The target is the ascorbate-specific PTS system EIIA component from Cetobacterium.

Target sequence: MCSLYNYSILKKNKRADIMKSILKDNIHVLERVEDWKDAVRKSGKILLENQSIEERYIEAAIKNIEKLGNYVVITDNVAMPHARPEDGVNQTALSLLLIKDGVDFLGENVNLVFMLASKDNSSHIEVIRKLSQLVDDEEIVEKMSFAKNKEEILNYL

Starting minibinder sequence: MAREPSDEEEEEQLEELREEFKPRIRRRRRQGDPDAEARTRRIFSKLMMIYLRGYAGDEEEEEQ

Structure prediction before any mutation:
Amino acid sequence: MCSLYNYSILKKNKRADIMKSILKDNIHVLERVEDWKDAVRKSGKILLENQSIEERYIEAAIKNIEKLGNYVVITDNVAMPHARPEDGVNQTALSLLLIKDGVDFLGENVNLVFMLASKDNSSHIEVIRKLSQLVDDEEIVEKMSFAKNKEEILNYL
Amino acid sequence: MAREPSDEEEEEQLEELREEFKPRIRRRRRQGDPDAEARTRRIFSKLMMIYLRGYAGDEEEEEQ
């Protein structure tokens, strides 16, 4: 049935299942956005429409970036905008926006925007840790950046 | 009100991050790929920054 791939992928499946489960209905693919604020708003809109967050959470995330700069760009091509649980999180959630053309994120190009919303602080570290394992894989980030639809992205998780 | 409970939880979680990244950085170094090692170190540094500064913003949780 499965072979070499299966052993490696199955050992990662606990992480992959969590990321796949959290993201499966929360992936949106666009050719372009207007600017980094639009990227944050569109990645947040996914979570707003399923009521995981309130609109003020998106504004808080933008405000954090305006104050602190592009600190949310955690590696090449990847940003993780976020705010605090009390800024309007109804349930823990993660969205992914792929921007095929990329966007200038205050001096760095970004193709993948992971908006993180966490109901409490312990949820934050677990999601961040698993996300860090994903985006540390340069090959996976590249494959996701060139994906044509959300189904392809889900296969790389 | 201070963020003291958050500080203790986050110090423990920061230590978990350090323990997660230490072997990943050693592996990248052993592989002899300095760009990959730099990538892993940068991710670690950014996540540490987020925990040390992002949840507090600049200072307090004031309005606007």

All structures and binding effects here are computational predictions, with no experimental measurement behind them.

The E9->A/E20->D variant is built from the starting binder, the initial working design, and is predicted to bind far more weakly. Binder E9 has no stable partner, whereas E20, in helix 1, lies against target R129 and hydrogen-bonds to Q133. Aspartate may be too short to reach them, but the variant cannot be placed reliably.

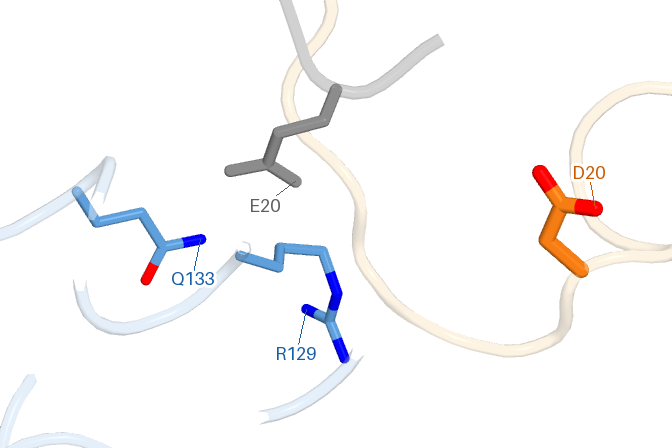
E20->D near target R129 and Q133, overlaid on the earlier pose, with the old side chain gray, the new orange and target residues blue. These views use one predicted model apiece and draw its polar contacts as dashes; the discussion ignores those that don't recur across predictions.

Consider L47->V/Y55->L/D58->G/Q64->A, which hurts predicted binding. In the working design, helix 2 sets L47 against target I128, while binder Y55 rests on target R84 and hydrogen-bonds to H124. Smaller side chains plausibly sacrifice this packing, although the new arrangement is uncertain.

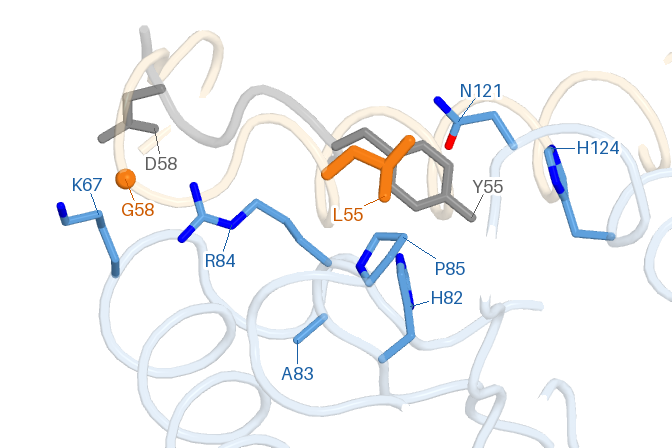
Y55->L/D58->G near target K67, R84 and H124.

Predicted affinity following L17->A/T40->E/L47->D/D58->N falls sharply relative to the working design. No dependable complex emerges, but the old contacts suggest misplaced charge: binder D47 would face the hydrophobic target I128, and binder E40 would replace a hydrogen bond to target D136 with repulsion.

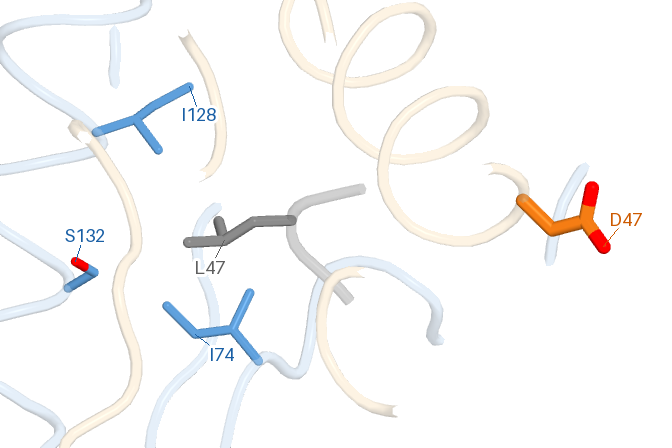
L47->D overlaid on the earlier pose, near target I74, I128 and S132.

With Q13->V/E20->L/R24->V/I43->L, the binder's modelled hold loosens greatly. Binder R24 ordinarily hydrogen-bonds to target S132 and forms a salt bridge with D136, while binder E20 bonds to target Q133. Aliphatic replacements cannot make these bonds, which may explain why the variant finds no convincing position.

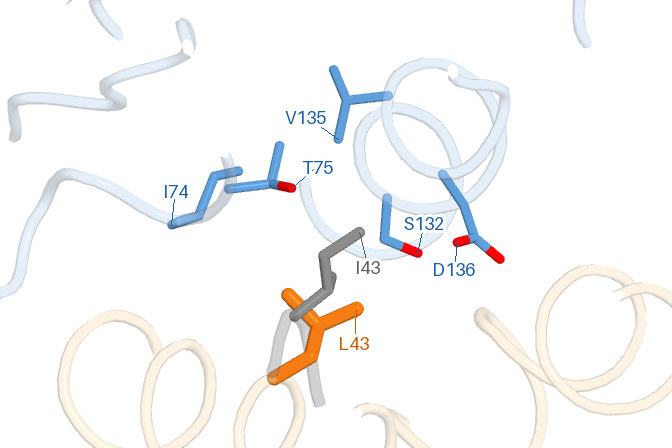
I43->L overlaid on the earlier pose, near target T75, V135 and D136.

The L17->F/R24->T/Y55->F/G57->A variant is predicted to be much weaker than the working design. Its geometry is unresolved, but threonine lacks the charge that pairs with target D136, and phenylalanine lacks a hydroxyl to offer target H124.

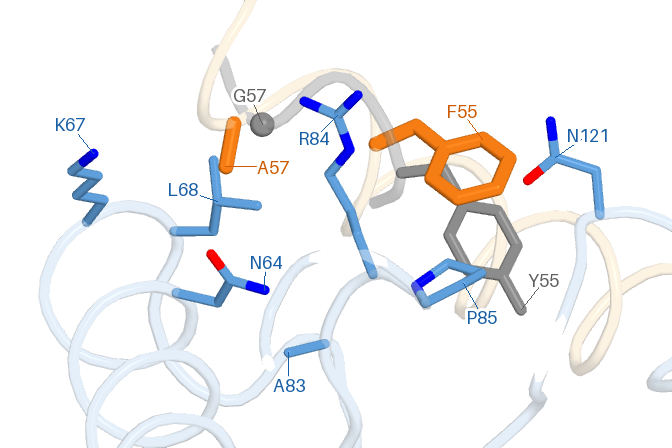
Y55->F/G57->A near target K67, R84 and N121.

Turning to E10->D/R24->V/G54->W/Y55->W, the swaps impair computed binding. Binder W54 spreads over target L68, Y71 and H82, and binder W55 reaches target L116, H124 and I128. Binder V24, however, merely grazes target D136. The added aromatic packing apparently fails to compensate for the arginine's lost polar bonds.

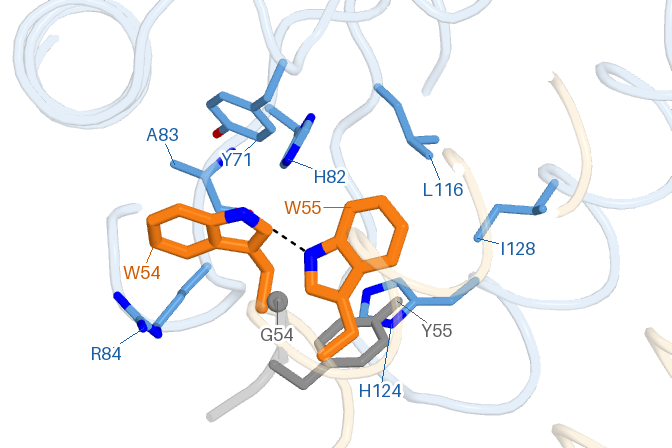
G54->W/Y55->W near target Y71, H82 and H124, with the old binder overlaid on the new pose.

Expected affinity after I50->V/Y55->F drops steeply. Binder I50 normally nestles against target Y71, M80 and H82. The swaps remove only a methylene and a hydroxyl, yet leave no trustworthy pose, suggesting that at least one of these groups matters.

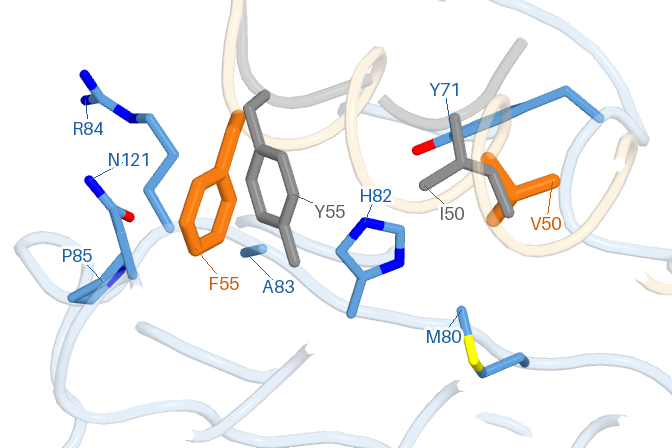
I50->V/Y55->F near target Y71, M80, H82 and R84.

With P5->L/D35->R, the predicted hold tightens, and both swaps enter the working design. Neither original residue has a lasting target contact, nor does the new L5. Binder R35 forms a salt bridge with target E138, and binder R39 settles against target D136. Matching this acidic patch with positive charge is the likely benefit, though the swaps are not tested separately.

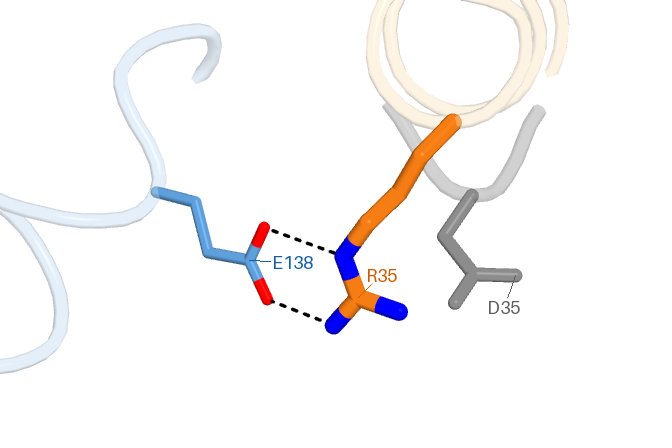
D35->R beside target E138.

The A2->G/E4->Q variant, built from this updated design, is predicted to be neither appreciably stronger nor weaker and is not retained. Both positions lie in the binder's N-terminal loop, without persistent target contacts before or after. Binder R42 gains packing against target T75, to no evident advantage.

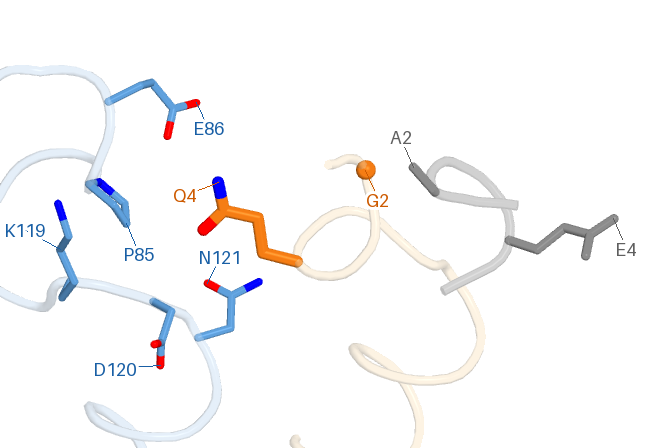
A2->G/E4->Q with target E86, D120 and N121, the old binder overlaid on the new pose.

Consider next L47->I/Y55->D/D58->E/E61->K, which weakens modelled binding. Binder I47 still meets target I128, and binder D55 gains a hydrogen bond to target H82. Two losses may outweigh that gain: the salt bridge from binder D58 to target K67, and the packing of binder Y51 against target I128.

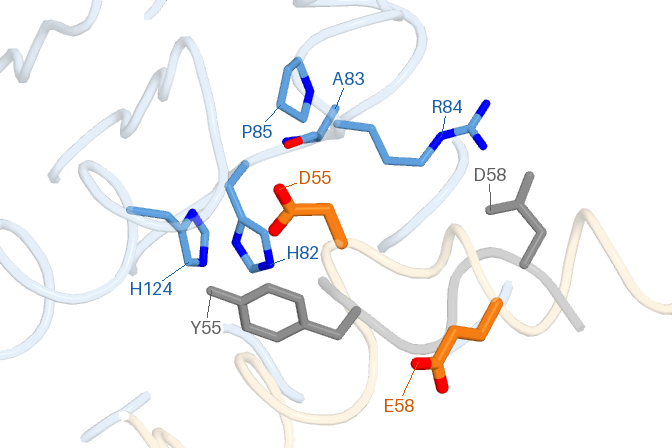
Y55->D/D58->E near target H82, A83 and R84, with the old binder overlaid on the new pose.

Predicted affinity following A2->G/G54->D is roughly maintained, and the working design stands. Binder position 2 remains unengaged. In helix 2, position 54 exchanges a backbone hydrogen bond to target R84 for bonds to Y71 and H82, apparently an even trade.

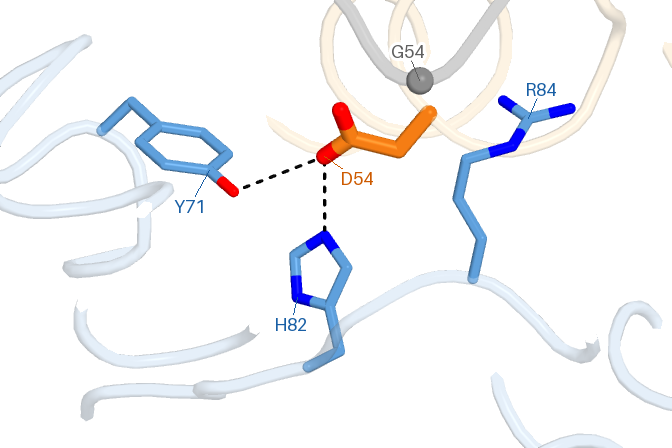
G54->D beside target Y71, H82 and R84.

With L17->M/R35->Q/L47->W/I50->V, the computed hold slackens markedly. Glutamine cannot keep the salt bridge to target E138, tryptophan may crowd target I128, and valine offers less surface to target Y71, M80 and H82. Without a credible complex, these explanations remain conjectural.

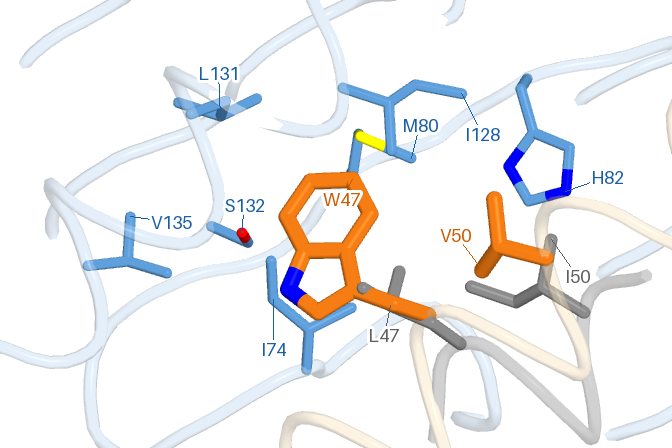
L47->W/I50->V near target M80, H82 and I128.

The R35->Y/I43->E variant is predicted to be by far the weaker binder. Binder Y35 loses target E138, although binder R39 takes over that salt bridge. Binder I43 had fitted against target T75, V135 and D136, whereas glutamate only hydrogen-bonds to T75, and binder T40 also lets go of target D136. An acid seems poorly suited to this partly hydrophobic, partly acidic site.

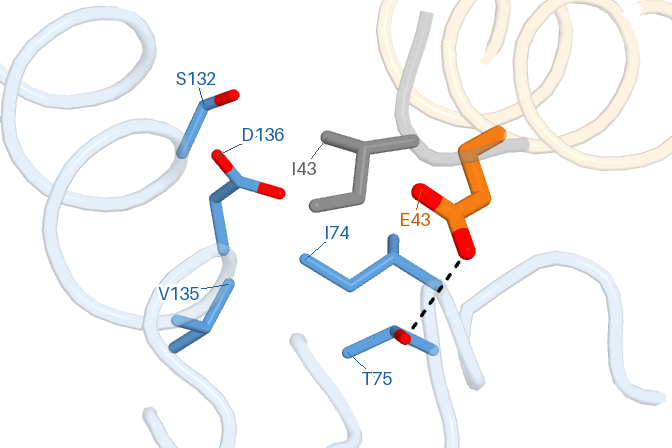
I43->E near target T75, V135 and D136.

As for R28->K/I43->M/K46->R/Y51->L, the combination helps predicted binding and is carried into the working design. Binder K28 preserves the salt bridge to target D136. Binder M43 keeps target V135 and D136 while trading T75 for S132. Like the lysine before it, binder R46 lies along target I74, but it adds a hydrogen bond to the V73 backbone and a salt bridge to E108. Binder L51 retains target I125 while relinquishing H124 and I128. Arginine's broad guanidinium group, able to engage several acceptors at once, may explain the gain, but no swap is isolated.

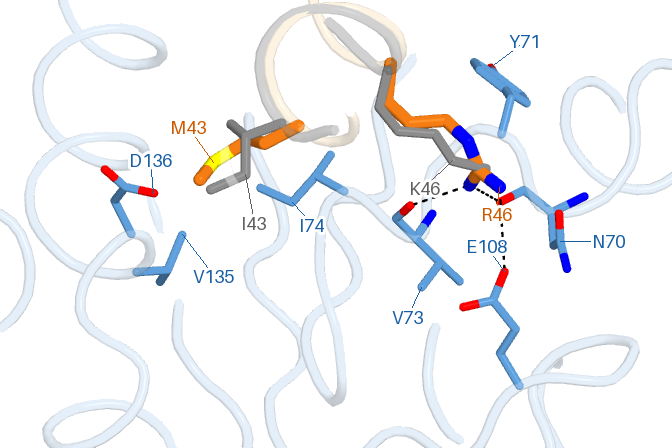
I43->M/K46->R near target V73, I74, E108, V135 and D136.

Modelled affinity after E20->K/R24->Y/R39->E/R42->Y decreases greatly against the new working design, and placement becomes unreliable. Binder E20, R24 and R42 had paired with target R129, D136 and D76, respectively, while binder R39 bonded to target T75 and the backbone of V135 and D136. Reversing or removing these charges probably dismantles the network.

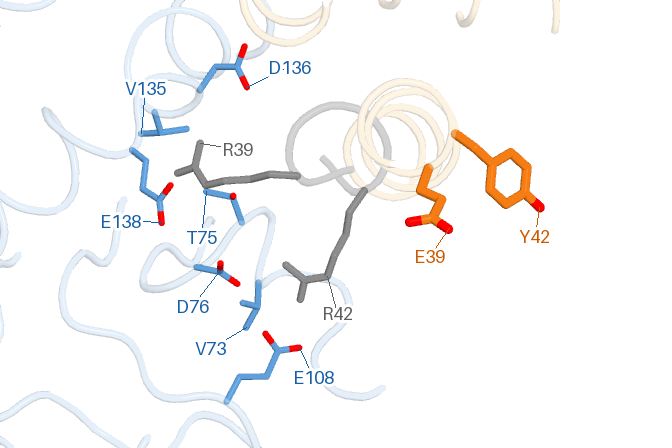
R39->E/R42->Y overlaid on the earlier pose, near target T75, D76, D136 and E138.

With L17->V/L47->N, the expected hold becomes far looser. Binder position 17 only brushes the target in either form. Binder L47 spans target I74 and I128, whereas asparagine keeps only I128, and binder Q13 loses its hydrogen bond to the target N121 backbone. Placing a polar amide on hydrophobic surface is a plausible cost.

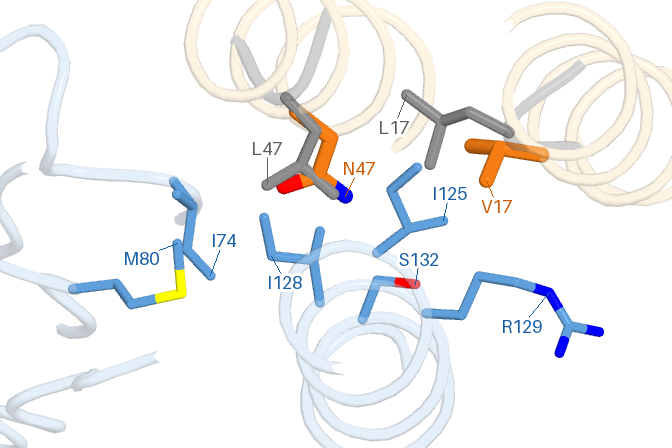
L17->V/L47->N near target I74, I125 and I128.

The M43->H/R46->W/M49->F/I50->Q variant is predicted to bind much more weakly than the working design. Its orientation is in doubt, but tryptophan cannot reproduce the salt bridge to target E108, and histidine and glutamine would bring polar groups to packing sites at target V135 and Y71.

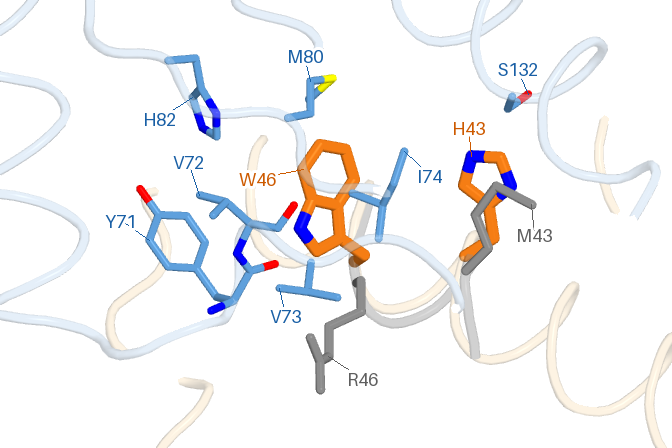
M43->H/R46->W overlaid on the earlier pose, near target V73, I74 and S132.

Consider R39->L/R46->L/L47->M/R53->V, which severely impairs predicted binding. The binder adopts a different pose: L39 and M47 disengage, position 46 moves from target V73, I74 and E108 to S132, and position 53 moves from target L68 to N121 and H124. The arginines may therefore help to fix the register of helix 2.

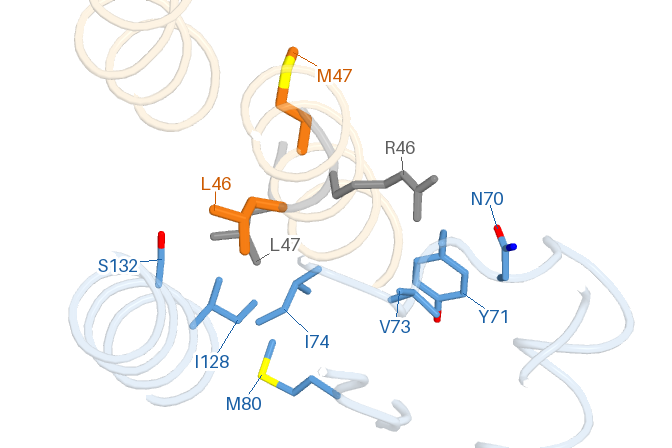
R46->L/L47->M near target V73, I74, I128 and S132.

The best design overall carries P5->L/R28->K/D35->R/I43->M/K46->R/Y51->L. It is predicted to bind far better than the starting binder, with a confidently modelled interface.

Final sequence: MARELSDEEEEEQLEELREEFKPRIRRKRRQGDPRAEARTRRMFSRLMMILLRGYAGDEEEEEQ

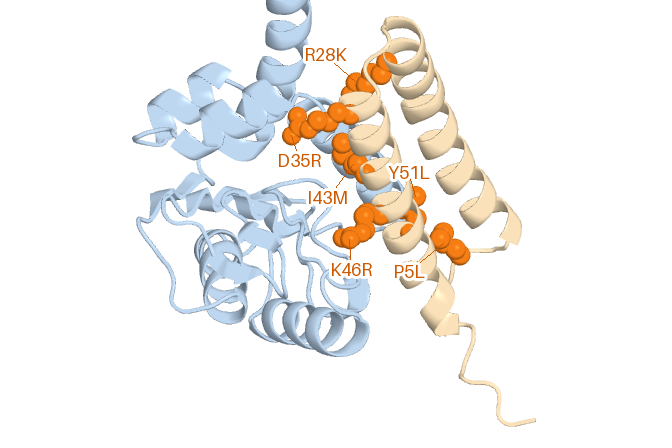
The final complex, with the target pale blue, the binder pale orange and side chains that differ from the start as orange spheres.

The predictions favor a binder that meets this target's acidic residues with long, positive side chains. Binder R24 and K28 pair with target D136, binder R42 with target D76, and binder R46 with target E108, while binder R39 bonds to target T75 and nearby backbone. Binder R35 accompanies an improvement, although its bridge to target E138 is absent from the final model. Polar partners complete the network, with binder E20 at target R129 and Q133, binder T40 at target D136, and binder Q13 at target N121.

For packing, the predictions favor medium-sized hydrophobic side chains on helix 2: methionine at 43 against target V135, leucine at 47 against I74 and I128, isoleucine at 50 against Y71 and H82, and leucine at 51 against I125. Binder positions 2, 4 and 54 tolerate some variation. With the caveat that swaps are assessed in groups, the changes to avoid are acidic or polar residues at binder positions 43, 47 and 50, shortening at 47 or 50, and loss or reversal of charge at 20, 24, 39 and 46.